# Designing a minibinder against a bacterial DUF2442 domain-containing protein

Target sequence: MNTDIKTIKALPDFKLQVELADGSRGVFDLRPHLGHPGMAALTDPAYFSRVTVLLGAATWPGGEDIAPETLAAQLQSLQVA

Starting binder, 70 residues: SKSVKELIDELIERAKKEPDPVIVAKDFFRAVRENGVTLSKKELRKVARVFRKYYGEEGIEAFLKELEAQ

This is the structural model for those sequences.
Amino acid sequence: MNTDIKTIKALPDFKLQVELADGSRGVFDLRPHLGHPGMAALTDPAYFSRVTVLLGAATWPGGEDIAPETLAAQLQSLQVA
Amino acid sequence: SKSVKELIDELIERAKKEPDPVIVAKDFFRAVRENGVTLSKKELRKVARVFRKYYGEEGIEAFLKELEAQ
Repeated sequence: MNTDIKTIKALPDFKLQVELADGSRGVFDLRPHLGHPGMAALTDPAYFSRVTVLLGAATWPGGEDIAPETLAAQLQSLQVA
Repeated sequence: SKSVKELIDELIERAKKEPDPVIVAKDFFRAVRENGVTLSKKELRKVARVFRKYYGEEGIEAFLKELEAQ
């Protein structure tokens, strides 16, 4: 499974719209992860919106990132009930 | 030949002394070639974070530009 992110966009409510390199698309909810060490800055919506892709992974200017496998495993497709 | 860890350790020591991230990026990829090393995407992200730490966004840009040139 190729978990590389091709495109990423911040949505309201700490969600990320994601397209993976394999063509998979979905929404990732970051809220369950905001309580982890090193994630506190992401609770600011303006800062959260500054997400980019660095070599296939979501990253923020302060060096925050998400393990690509974690994001891919929790990505909610349109078919998820 | 040197391991990926040894190359990253040398990169960090180089970054402490050299103010120009372009020089450091070129030197790093030269060392990668000389040691016959292939870097995973995870390892490349780790290297990119070293450039950000010592040089900021300019460092990331220099690293990515040099990576593209490989």

All complexes here are computer models, and every binding outcome is a prediction drawn from them rather than a measurement.

## Design 1: L64->R

The change is L64->R, and the predicted effect is a looser hold than the starting binder has. L64, in binder helix 4, lies against the target's L54 and L55. With arginine there, the model finds no reliable placement for the binder. In this setting, a charged group probably substitutes poorly for a leucine that covers both nonpolar side chains.

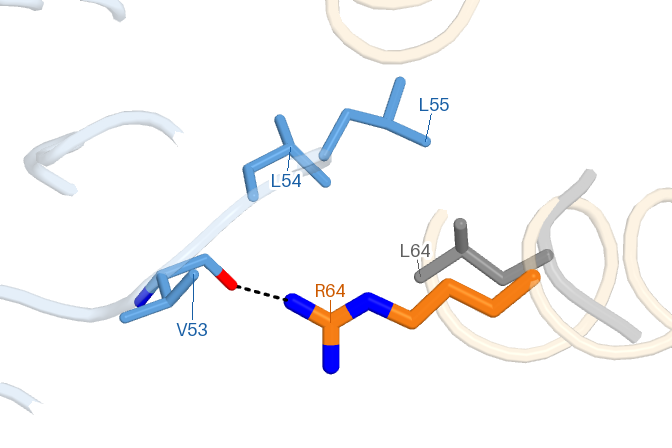
The L64->R mutation near target V53, L54 and L55, with the old side chain gray, the new one orange and target residues blue. Only one of the repeated predictions is pictured each time, with dashes for its possible hydrogen bonds; some don't hold up in repeat predictions, and the text doesn't count them.

## Design 2: A48->E

Here A48->E sharply lowers predicted binding. The small A48, in binder helix 3, rests on target L54, while the glutamate variant has no dependable docked structure. A larger, charged side chain may crowd that leucine and be costly to strip of water.

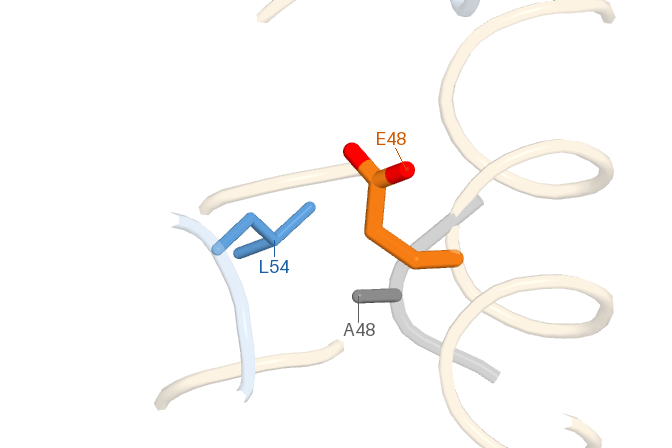
The A48->E mutation beside target L54.

## Design 3: L44->I/L64->F

The modeled interaction of the L44->I/L64->F variant loses much strength against the best design so far, still the starting binder. Originally, L44 in helix 3 grazes target L55, and L64 meets both L54 and L55. The new complex is too uncertain to read. Both replacements stay hydrophobic, so shape may be the issue, but neither can be blamed alone.

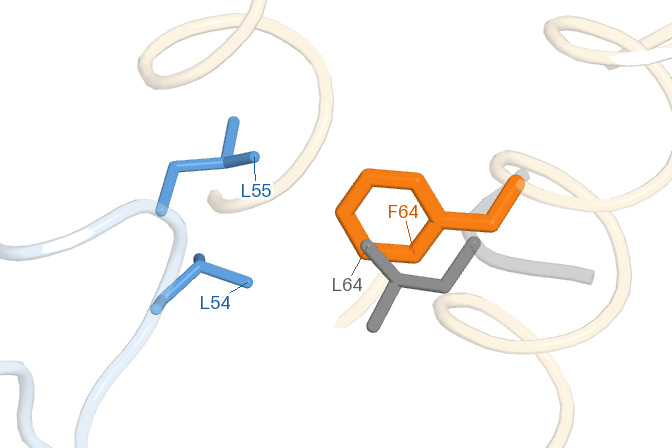
The L64->F mutation with target L54 and L55.

## Design 4: R45->K

The R45->K variant is predicted to be far less able to bind the target. R45, in binder helix 3, hydrogen bonds to the backbone of target L55 and leans on L55 and A57. Lysine preserves the charge but yields no convincing arrangement of the complex. This suggests that arginine's reach and its broad, hydrogen-donating guanidinium group matter here.

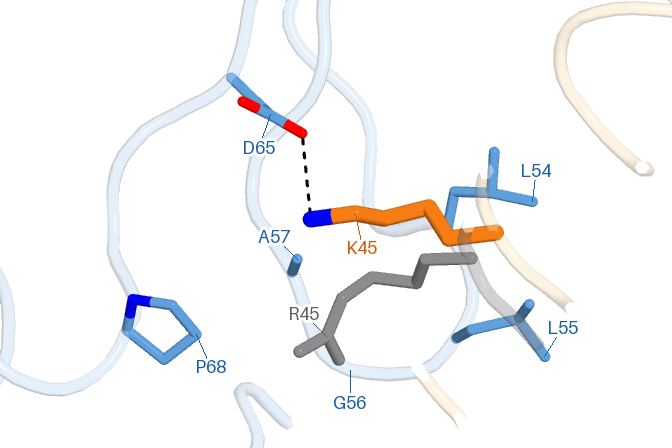
The R45->K mutation among target L54, L55, G56, A57, D65 and P68.

## Design 5: R52->G

With R52->G, the binder's computed hold on the target is tighter. R52, in helix 3, hydrogen bonds to the backbone of target W60 and contacts P61, whereas glycine only skims the P61–G63 loop.

Other contacts rearrange. Binder E57 gains a salt bridge to target R50 and a backbone hydrogen bond with P61, and binder R49 settles against target D65. Binder A48 loses target L54, and binder L64 loses target L55. Removing a long side chain plausibly lets the binder seat better against the loop. R52->G is carried forward.

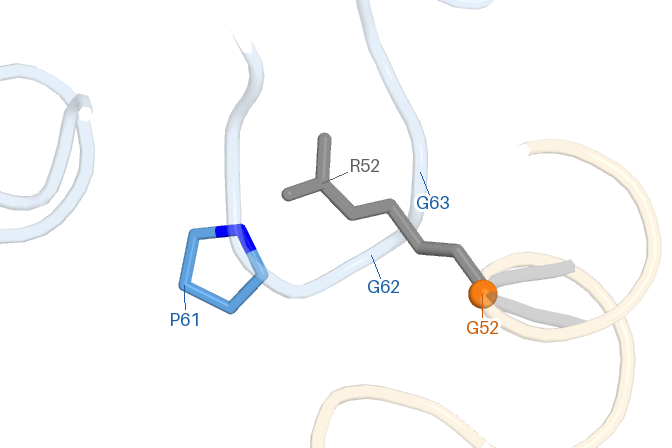
The R52->G mutation by target P61, G62 and G63, with the old binder overlaid on the new pose.

## Design 6: L44->M

Here L44->M lowers predicted binding relative to the R52->G design. Leucine and methionine both make only marginal contact with target L55, so the contacts do not explain the decline.

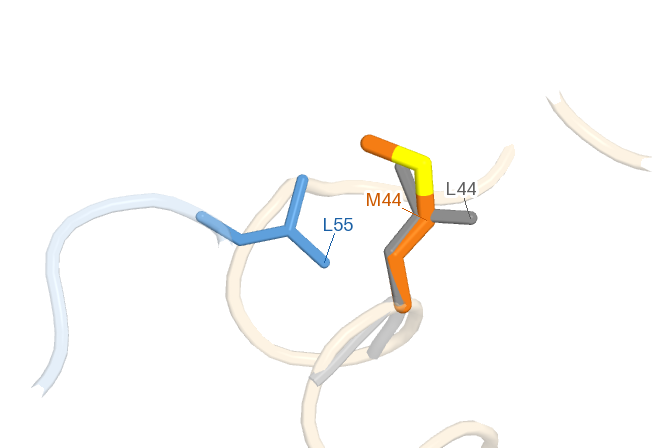
The L44->M mutation next to target L55.

## Design 7: R49->F

The R49->F variant's interaction is computed to lose strength against the best design so far. R49, in binder helix 3, forms a salt bridge with target D65. Phenylalanine cannot, and lies against target G62 and G63 as the binder shifts position.

Binder R45 takes over the bridge to D65 but leaves target P68, while binder A48 and L64 recover their contacts with target L54 and L55, respectively. Binder K41 loses target L55, and the bridge from binder E57 to target R50 breaks. The added nonpolar contacts apparently do not repay these losses.

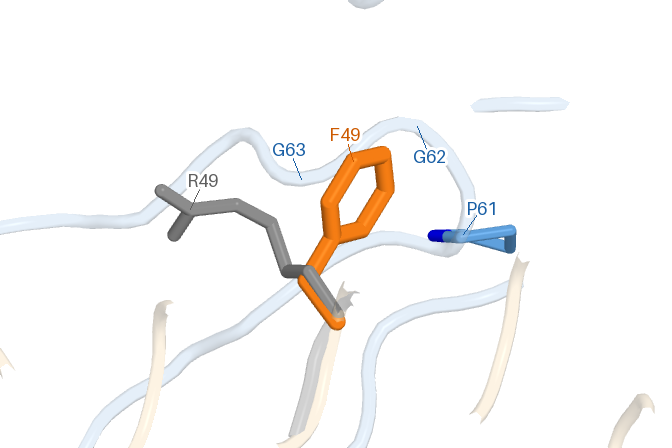
The R49->F mutation near target P61, G62 and G63, with the old binder superposed on the new pose.

## Design 8: L64->R

On the R52->G background, L64->R is expected to leave the binder better able to bind the target. The leucine contacts only target L54 at this stage, and the arginine just brushes it. Meanwhile, binder L44 and F63 close onto target L55, and binder I60 reaches target G63.

The same mutation is unfavorable in design 1, where L64 covers two target leucines. The likely difference is that R52->G has reduced this position's role, so it can take a polar residue while its neighbors cover L55. L64->R joins R52->G.

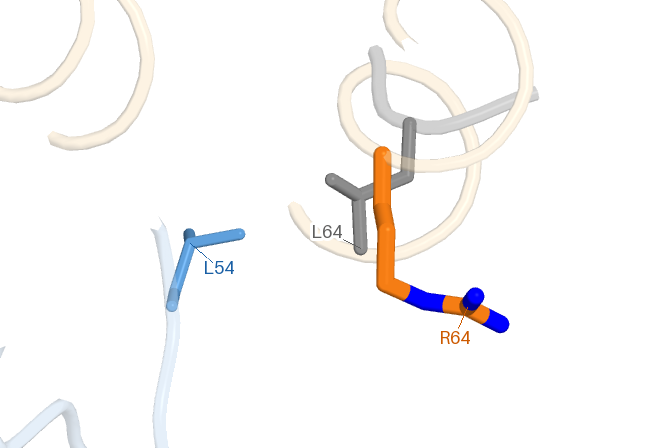
The L64->R mutation alongside target L54.

## Design 9: R49->T

The change is R49->T, and the modeled hold is much looser than that of the R52->G/L64->R design. Threonine hydrogen bonds to the backbone of target G63 but gives up arginine's salt bridge and close contact with target D65. Binder I60 also loses G63. A short, neutral side chain seems a poor replacement for a long cation facing this aspartate.

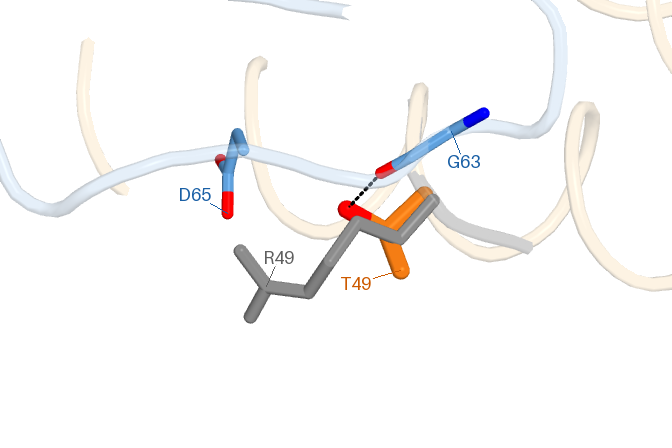
The R49->T mutation with target G63 and D65.

## Design 10: R49->K

Here R49->K reduces predicted binding. Lysine keeps both the salt bridge and the close contact with target D65. Binder F63 also gains target L54, and binder R64 hydrogen bonds to the backbone of target V53. These contacts do not account for the result, though arginine's ability to engage a carboxylate with two hydrogen bonds may matter.

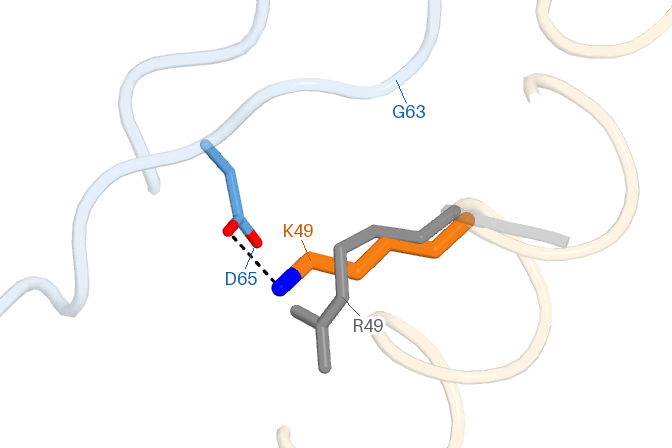
The R49->K mutation facing target G63 and D65.

## Design 11: K41->N/I60->M

The predicted interaction of the K41->N/I60->M variant gains strength over the best design so far. In helix 3, K41's salt bridge to target D4 gives way to a contact between N41 and target L55. In helix 4, I60 reaches only target G63, whereas M60 extends along P61, G62 and G63.

A flexible methionine may suit this glycine-rich loop, whose backbone is open to close approach. Since the mutations arrive together, their shares of the gain are unknown. Both are kept, alongside R52->G and L64->R.

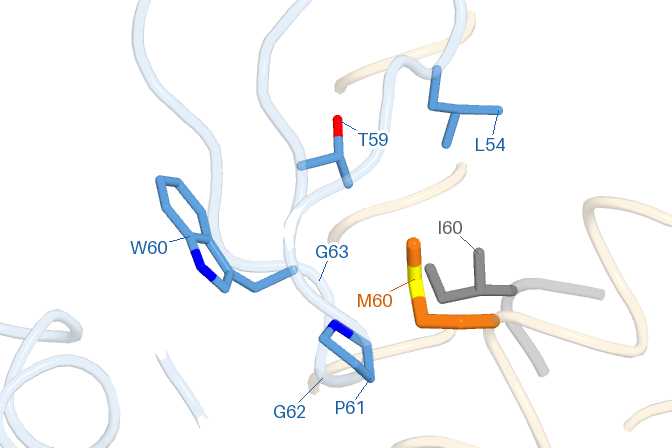
The I60->M mutation amid target L54, T59, W60, P61, G62 and G63.

## Design 12: N41->V

The N41->V variant is predicted to be less able to bind than the best design so far. Asparagine sits against target L55, but valine hardly reaches it. Although more hydrophobic, valine branches close to the backbone and may have the wrong shape for this contact.

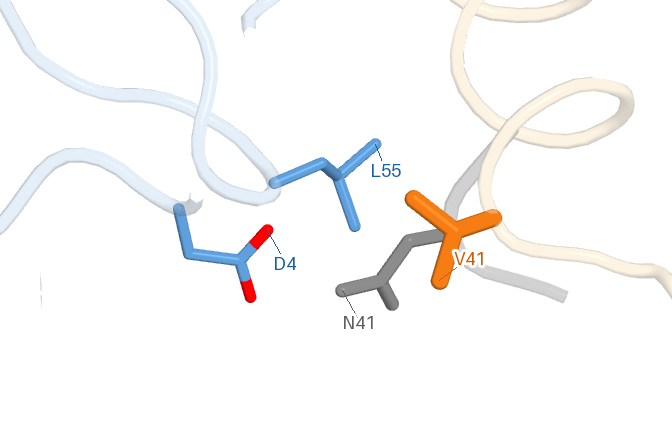
The N41->V mutation near target D4 and L55.

## Design 13: M60->L

With M60->L, the computed hold is looser. Leucine retains target P61 and G63 but loses methionine's contact with G62, while binder R64 gains target L54. Neither leucine nor the earlier isoleucine spans all three loop residues, which suggests that a long, unbranched side chain fits best.

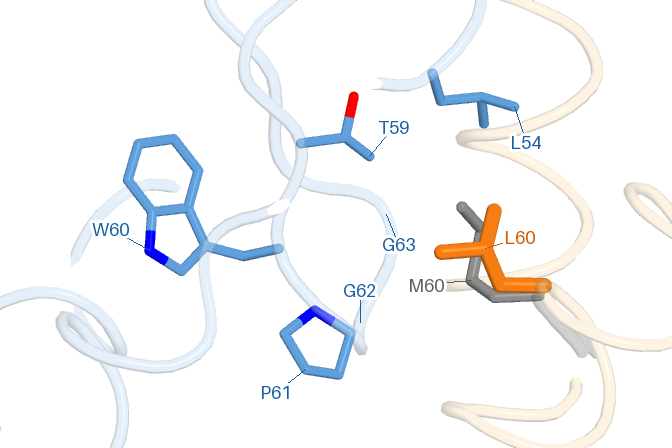
The M60->L mutation with target L54 and residues T59 through G63.

## Design 14: R49->Q/F63->E

Here R49->Q/F63->E greatly lowers predicted binding, and the complex can no longer be modeled with confidence. Glutamine removes the charge that pairs with target D65. Glutamate, in helix 4, puts a charge where an aromatic ring covered target L55. Either could hurt, and this design cannot separate them.

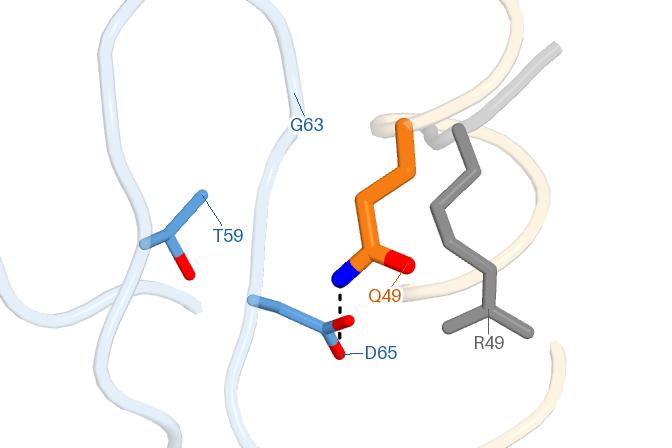
The R49->Q mutation by target T59, G63 and D65.

## Design 15: K53->R/E57->D

The modeled interaction of the K53->R/E57->D variant is far weaker than that of the best design so far. In helix 3, K53's faint contact with target G62 becomes a backbone-to-backbone hydrogen bond with R53. In helix 4, D57 keeps the salt bridge to target R50 but lacks glutamate's contact with P61. Binder M60 also loses G62. A poorer fit along the loop may be responsible, though neither mutation is tested alone.

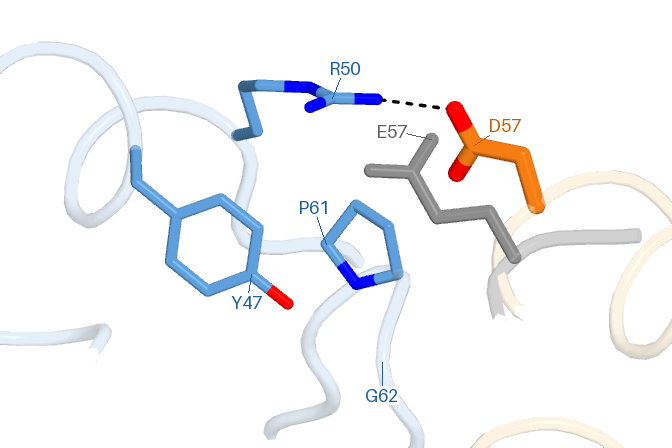
The E57->D mutation among target Y47, R50, P61 and G62.

## Design 16: R45->F

The R45->F variant is expected to be much less able to bind the target. Phenylalanine keeps target L55 and A57 and adds L54 and D65, but loses P68 and the hydrogen bond to the L55 backbone. Binder R64 gains target L54, while binder F63 loses L55. Together with R45->K, this suggests that the site needs arginine's combination of length, flat surface and hydrogen bonding.

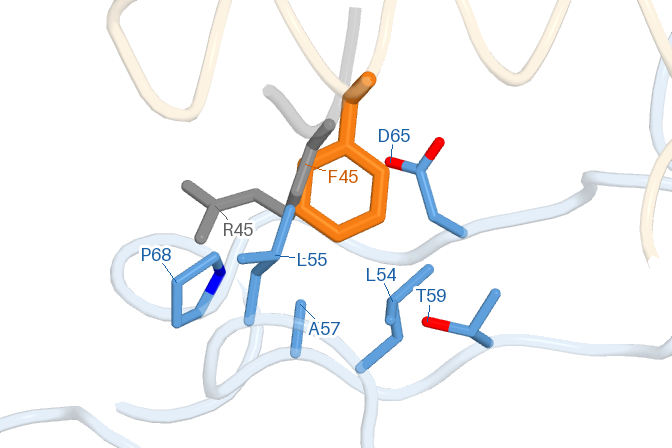
The R45->F mutation surrounded by target L54, L55, A57, T59, D65 and P68.

## What the target wants from a binder

The best design overall is design 11, carrying K41->N/R52->G/I60->M/L64->R. It is predicted to bind far better than the starting binder, and its interface is modeled with confidence.

Final sequence: SKSVKELIDELIERAKKEPDPVIVAKDFFRAVRENGVTLSNKELRKVARVFGKYYGEEGMEAFRKELEAQ

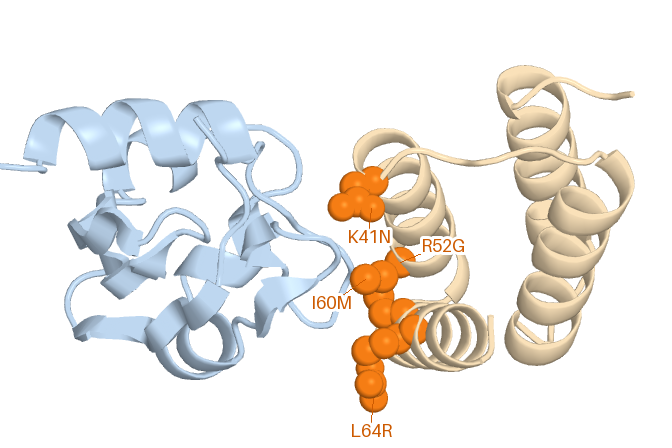
The whole final complex, with the target pale blue, the binder pale orange and side chains that differ from the start as orange spheres.

The predictions favor close coverage of target L55, supplied by binder N41, L44, R45, F63 and L67. They favor arginine at two binder positions: R45 hydrogen bonds to the L55 backbone and contacts target A57 and P68, while R49 pairs with target D65. Along the target's P61–G63 loop, the preferred binder has glycine at 52, methionine at 60 and glutamate at 57, which both touches P61 and bridges to target R50.

The predictions argue against replacing either of those arginines, even with lysine. They also disfavor glutamate at binder position 48 in the starting design, methionine at 44, valine at 41 and leucine at 60. Position 64 depends on context: arginine is disfavored in the starting binder, where leucine covers both target L54 and L55, and favored once R52->G has rearranged the interface.